Q: The target is the BFN domain-containing protein from Propionibacteriaceae: MIELDVVGVRVEVSTSSPMLLLRQSDGSRFLAIWIGAAEASAIVNALECAKPPRPLSHDLMSSLLELIDEPVEGVITDVEDGVFYGHLTVGDNEIEARPSDMIALALRSDFKISCLESVMDKAGVEVLEEAEDEVERFKEFLEHVTPEDFEG

The starting minibinder is: SKERKEEVIKLGEKYVKILMELFEQGRGWILFSEEDFEKIKKFLRRFKKYTSSPEIREIARELLKMLNQ

Modelled complex:
Amino acid sequence: MIELDVVGVRVEVSTSSPMLLLRQSDGSRFLAIWIGAAEASAIVNALECAKPPRPLSHDLMSSLLELIDEPVEGVITDVEDGVFYGHLTVGDNEIEARPSDMIALALRSDFKISCLESVMDKAGVEVLEEAEDEVERFKEFLEHVTPEDFEG
Amino acid sequence: SKERKEEVIKLGEKYVKILMELFEQGRGWILFSEEDFEKIKKFLRRFKKYTSSPEIREIARELLKMLNQ
């Protein structure tokens, strides 16, 4: 079992699909999970600690988990063709859940999300210092290049 | 100057190839922030007009398609 931290959600302008980004705790491997706009909004609201006038679906589900008052964990168990699968464990019961819903709830109810090693082996992306260095050089290029350099 | 323009175009063409590699490897989605994606898209839309390389122009188009999905 590999514990995961939420890095964030990448929400692109208008025509792009949102991406949930998770990182192996104490590691350099990441999971990139493409999610829907509603799920992305729920996760972003939790990350920003937004308080809507009335509870939305994930707020209500989190309140129900609090009333149940059992230990909760989320586990991502498989990935097939870019689709990630998993469940919540609530006490002694397993409930199938999408990773996006697990994360939305975990951010509200503060429970652990993990994945099986096999998920990271199949879909994990390792980011090494070399790739970070290349990105920094590219960002510097963009900072120093003006539109006039291309149009000149 | 003409020399600066040529240097910037050559370096930009190098970065278009690097971006394609990063996104094909899945690392681009991780390494770049949301703000970075907007800067990348802006760069690609402008740069494909100024490169004389048909290869680089097509890579830029493919990247933009990827980033707008």

A: None of these binders has been made or tested; all structures and binding effects are predictions.

Q: Is weaker binding predicted with binder edits Leu19Arg and Phe43Tyr?

A: Yes, far weaker binding is predicted. Originally, Leu19 rests on target Phe138, and Phe43 sits among target Phe138, Phe141, Leu142 and Phe150. The variant has no reliable pose, perhaps because this greasy surface accommodates a charge or hydroxyl poorly.

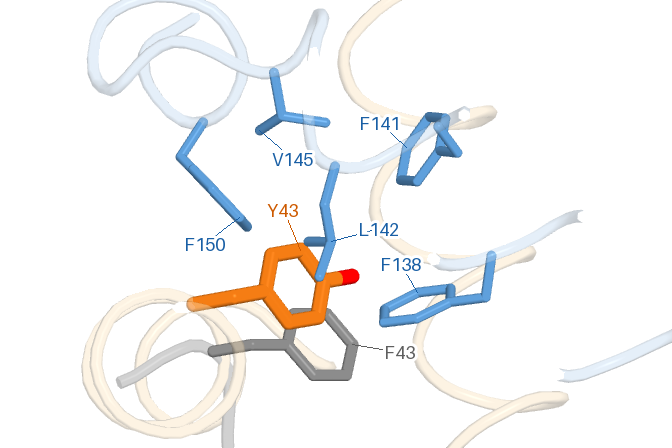
Phe43Tyr near target Phe141, Leu142 and Phe150, with the old side chain gray, the new orange and target residues blue. Throughout, dashed lines are the polar contacts of just the one model drawn; the text goes by what most predictions agree on, which may be fewer bonds.

Q: Do Tyr15Thr and Ile30Tyr raise, lower or preserve binding?

A: They lower predicted binding sharply, again leaving no dependable pose. Threonine may be too short to replace Tyr15 against target Arg137, Phe138 and Phe141, and tyrosine too bulky for Ile30's place among target Leu21, Phe30, Val125 and Val127.

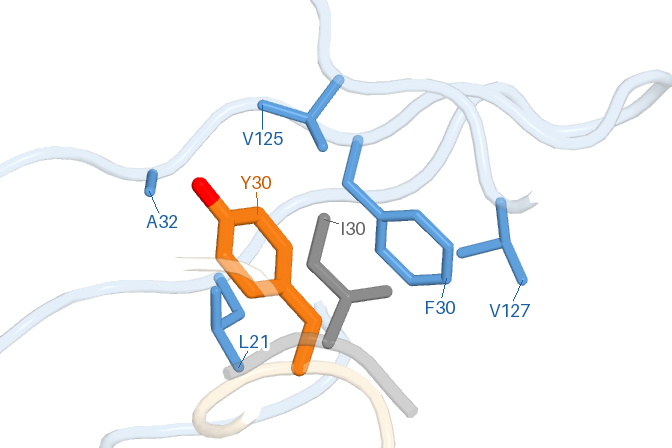
Ile30Tyr near target Leu21, Phe30, Val125 and Val127.

Q: Do Lys14Arg and Asp36Glu favour binding or disfavour it?

A: They favour it in the model, and this variant becomes the current lead. Lys14 had no steady contact, whereas Arg14 forms a salt bridge with target Glu134, despite the target's positive Arg137 nearby. The longer Glu36 keeps aspartate's bridge to target Lys139 and adds packing against it. Either edit could help.

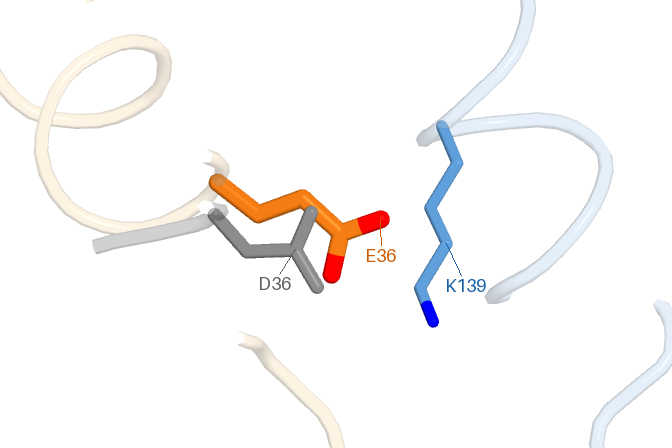
Asp36Glu beside target Lys139.

Q: Is Leu19Asn with Phe43Tyr expected to bind less well than the current lead?

A: Yes, much weaker binding is expected. No trustworthy pose replaces the one with Leu19 on target Phe138 and Phe43 on target Phe141 and Leu142. As in the first step, both positions gain polarity, so their effects remain entangled.

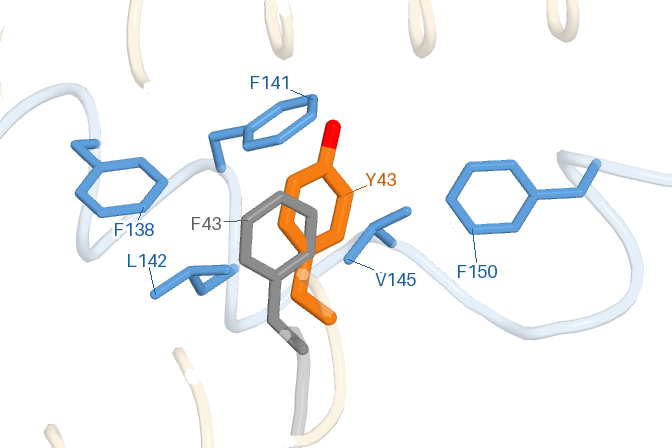
Phe43Tyr near target Phe138, Phe141 and Leu142.

Q: What do Trp29Leu and Ser33Thr do to binding?

A: They raise predicted binding, and both are carried forward. Leu29, in the second helix, keeps tryptophan's backbone hydrogen bond to target Arg10 and its packing on target Trp34, while adding target Glu12 and Met19. The smaller side chain may fit this strand surface better. Loop position 33 only grazes target Arg10 either way.

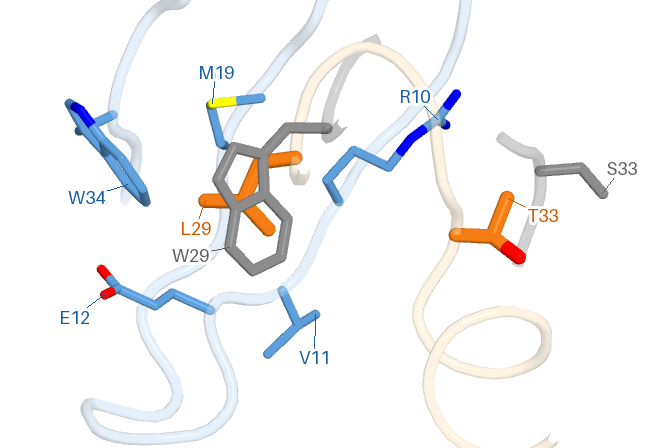
Trp29Leu and Ser33Thr near target Arg10, Glu12, Met19 and Trp34.

Q: Is binding favoured by Lys5Ser and Leu67Glu?

A: It is predicted to be, and both join the current lead. In the first helix, Ser5 trades lysine's packing on target Phe150 for hydrogen bonding to the backbone of target Asp149 and Phe150, which may steady that end of the target. Position 67 merely brushes target Val13 before and after.

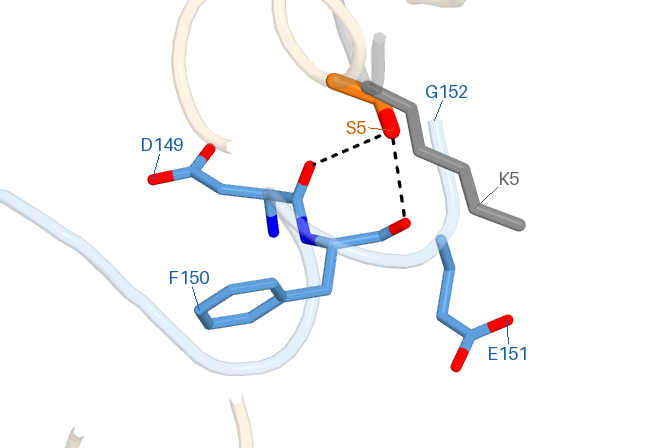
Lys5Ser beside target Asp149 and Phe150.

Q: Are Tyr15Ala and Arg46Asn predicted to give weaker binding?

A: Yes, far weaker binding is predicted. Ala15 still touches target Phe138 and Phe141 but loses target Glu134. In the third helix, Asn46 gives up arginine's packing on target Pro147 and Phe150. Both shorter side chains probably cover too little surface.

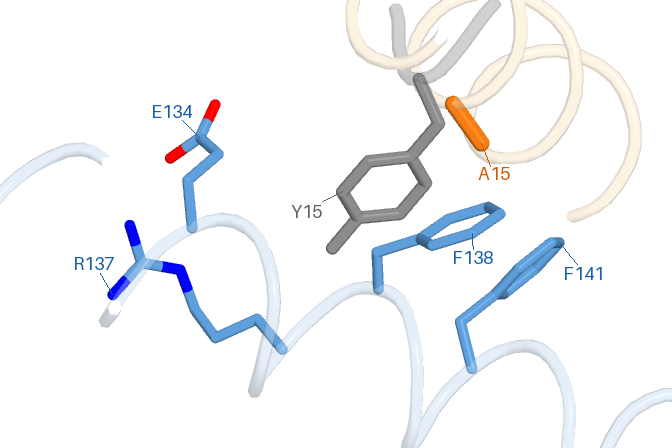
Tyr15Ala near target Glu134, Phe138 and Phe141.

Q: Do Tyr15Phe and Lys39Pro raise, lower or preserve binding?

A: They lower computed binding greatly. Phe15 stays on target Phe138 and Phe141, exchanging target Glu134 for Arg137. Pro39 loses lysine's salt bridge to target Glu143, and binder Ile30 and Phe32 lose their backbone bonds to target Arg10. Proline may distort the third helix, so the missing hydroxyl need not be responsible.

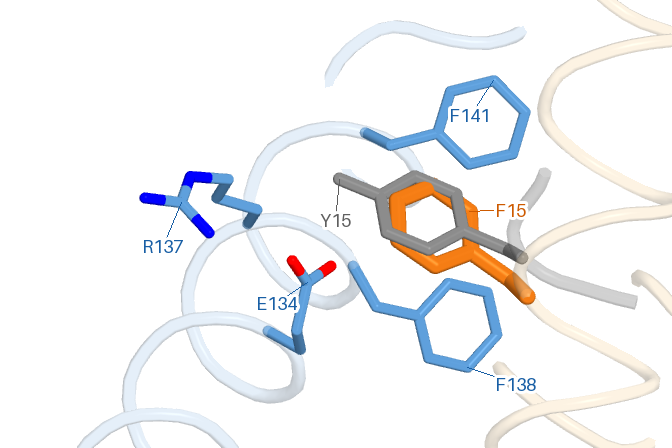
Tyr15Phe near target Glu134, Arg137, Phe138 and Phe141.

Q: Do Ser1Asp and Leu29Phe favour binding or disfavour it?

A: They strongly disfavour it in the model. Position 1 hardly meets target Gly152 either way. Phe29 loses leucine's backbone bond and snug packing, only skimming target Arg10, Glu12 and Met19. The rigid ring may fit poorly.

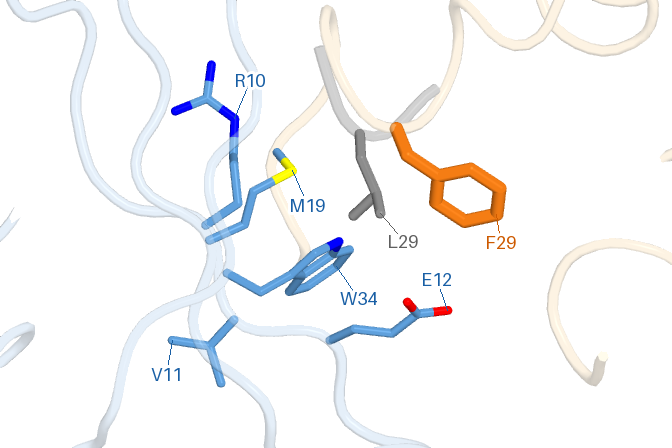
Leu29Phe near target Arg10, Glu12 and Met19.

Q: Is weaker binding expected with Leu29Trp and Glu34Val?

A: Yes, much weaker binding is expected. Trp29 loosens the same contacts as phenylalanine, and binder Phe32 loses its backbone bond to target Arg10. Val34 packs on target Val11, where glutamate met target Val13. Bulk at 29 is again a suspect.

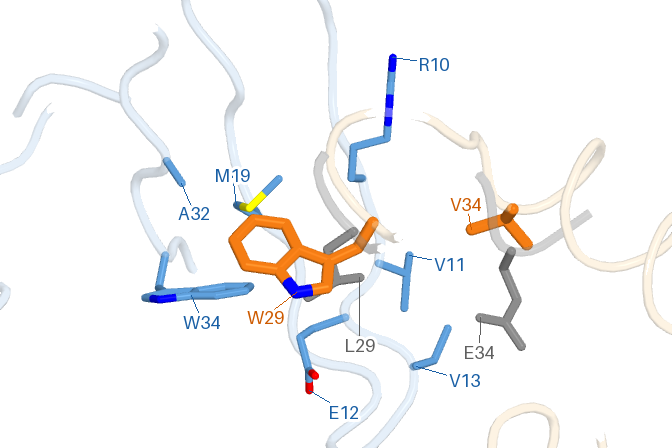
Leu29Trp and Glu34Val near target Arg10, Val11, Val13 and Met19.

Q: What do Tyr15Leu and Leu29Ile do to binding?

A: They lower predicted binding. Leu15 keeps target Phe138 but loses Glu134 and Phe141. Ile29 retains the backbone bond and most packing, yet misses target Trp34. Both remain hydrophobic, suggesting that shape matters too.

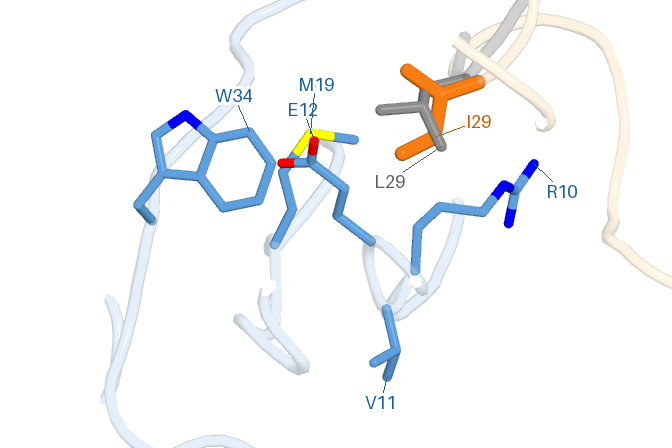
Leu29Ile near target Arg10, Met19 and Trp34.

Q: Is binding favoured by Leu19Phe and Arg46Leu?

A: No, it is predicted to weaken. Phe19 still meets target Phe138, and Leu46 still meets target Pro147 and Phe150, so local contacts offer no explanation. Elsewhere, binder Arg4 loses its salt bridge to target Asp149.

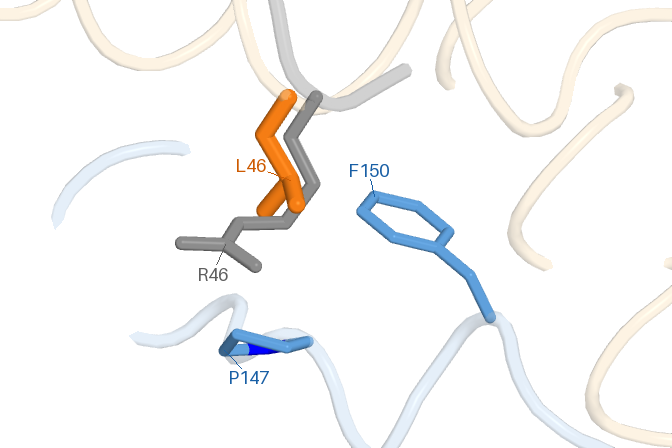
Arg46Leu beside target Pro147 and Phe150.

Q: Is weaker binding predicted with Leu29Arg and Phe43Val?

A: Yes, the predicted binding is far weaker. Arg29 keeps the backbone bond and target Met19 but loses target Glu12 and Trp34. Val43 keeps target Leu142 and Phe150 but loses Phe141. Both edits plausibly thin the hydrophobic packing.

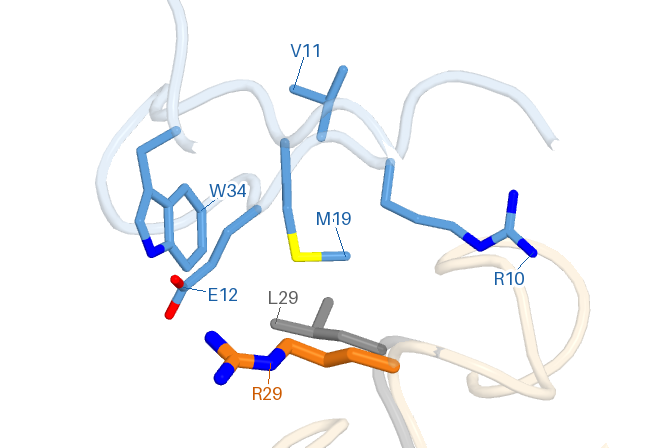
Leu29Arg near target Glu12, Met19 and Trp34.

Q: Do Arg27Phe and Phe32Tyr raise, lower or preserve binding?

A: They lower computed binding. Phe27 still packs on target Val125 and Val127 but cannot make arginine's hydrogen bond to the target's Glu126 backbone. In the loop, Tyr32 keeps target Val135 and Lys139 while losing target Phe138 and the backbone bond to Arg10. Either loss could matter.

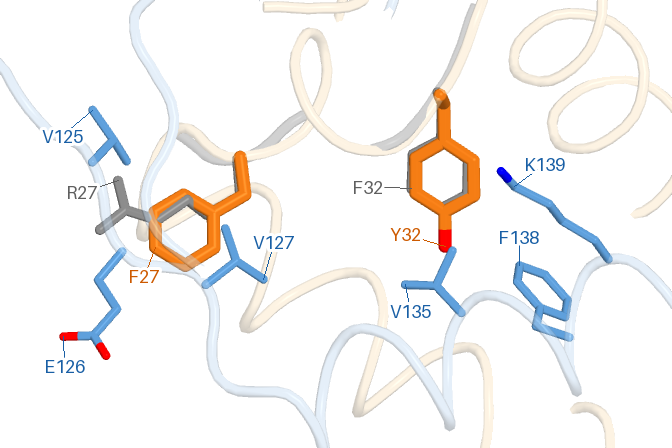
Arg27Phe and Phe32Tyr near target Val125, Glu126, Val135 and Phe138.

Q: Do Leu11Phe and Arg27His favour binding or disfavour it?

A: Neither, it seems: predicted binding is comparable, and the current lead stays. Phe11 rests on target Phe141 as leucine did. His27 keeps target Val127 but loses Val125 and the Glu126 bond. New hydrogen bonding from binder Tyr15 to target Glu134 may compensate.

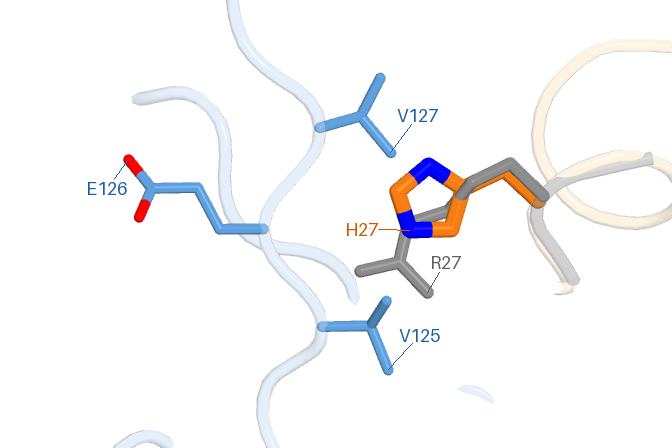
Arg27His beside target Val125, Glu126 and Val127.

Q: Are Leu29Trp and Thr33Ser expected to give weaker binding?

A: Yes, far weaker binding is expected on reversing this earlier pair. Trp29 loses leucine's backbone bond and packing, only brushing target Met19. Position 33 remains marginal, which points toward 29 without isolating it.

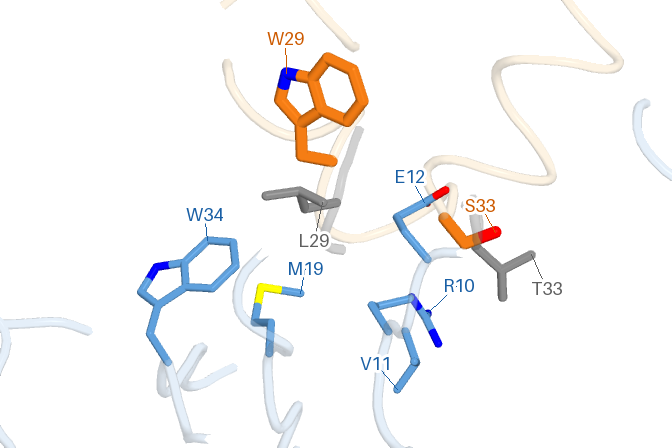
Leu29Trp and Thr33Ser near target Arg10, Met19 and Trp34.

Q: Which design is best overall?

A: The current lead, carrying Lys5Ser, Lys14Arg, Trp29Leu, Ser33Thr, Asp36Glu and Leu67Glu, is predicted to bind far better than the start: SKERSEEVIKLGERYVKILMELFEQGRGLILFTEEEFEKIKKFLRRFKKYTSSPEIREIARELLKMENQ

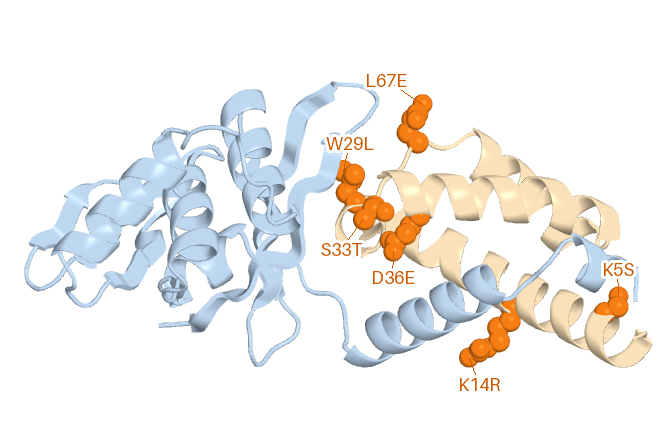
The whole final complex, with the target pale blue, the binder pale orange and changed side chains as orange spheres.

Q: What does this target want from a binder?

A: Since edits come in pairs, individual preferences are inferences. The predictions favour hydrophobic cover over target Phe138, Phe141, Leu142 and Phe150, supplied by binder Val8, Leu11, Tyr15, Leu19, Phe32, Ile40, Phe43 and Phe47. On the target's strands, they favour aliphatic binder Leu29 and Ile30, with backbone bonds from 29, 30 and 32 to target Arg10.

Around this core, they favour salt bridges from binder Arg4, Arg14, Glu36 and Lys39 to target Asp149, Glu134, Lys139 and Glu143 respectively, a small hydrogen-bonding serine at 5, and arginine's reach at 46. Binder positions 11 and 27 appear more tolerant.

The predictions argue against rings or charge at binder position 29, tyrosine at 30 or 32, smaller side chains at 15 or 43, added polarity at 19 or 43, and proline within the third helix.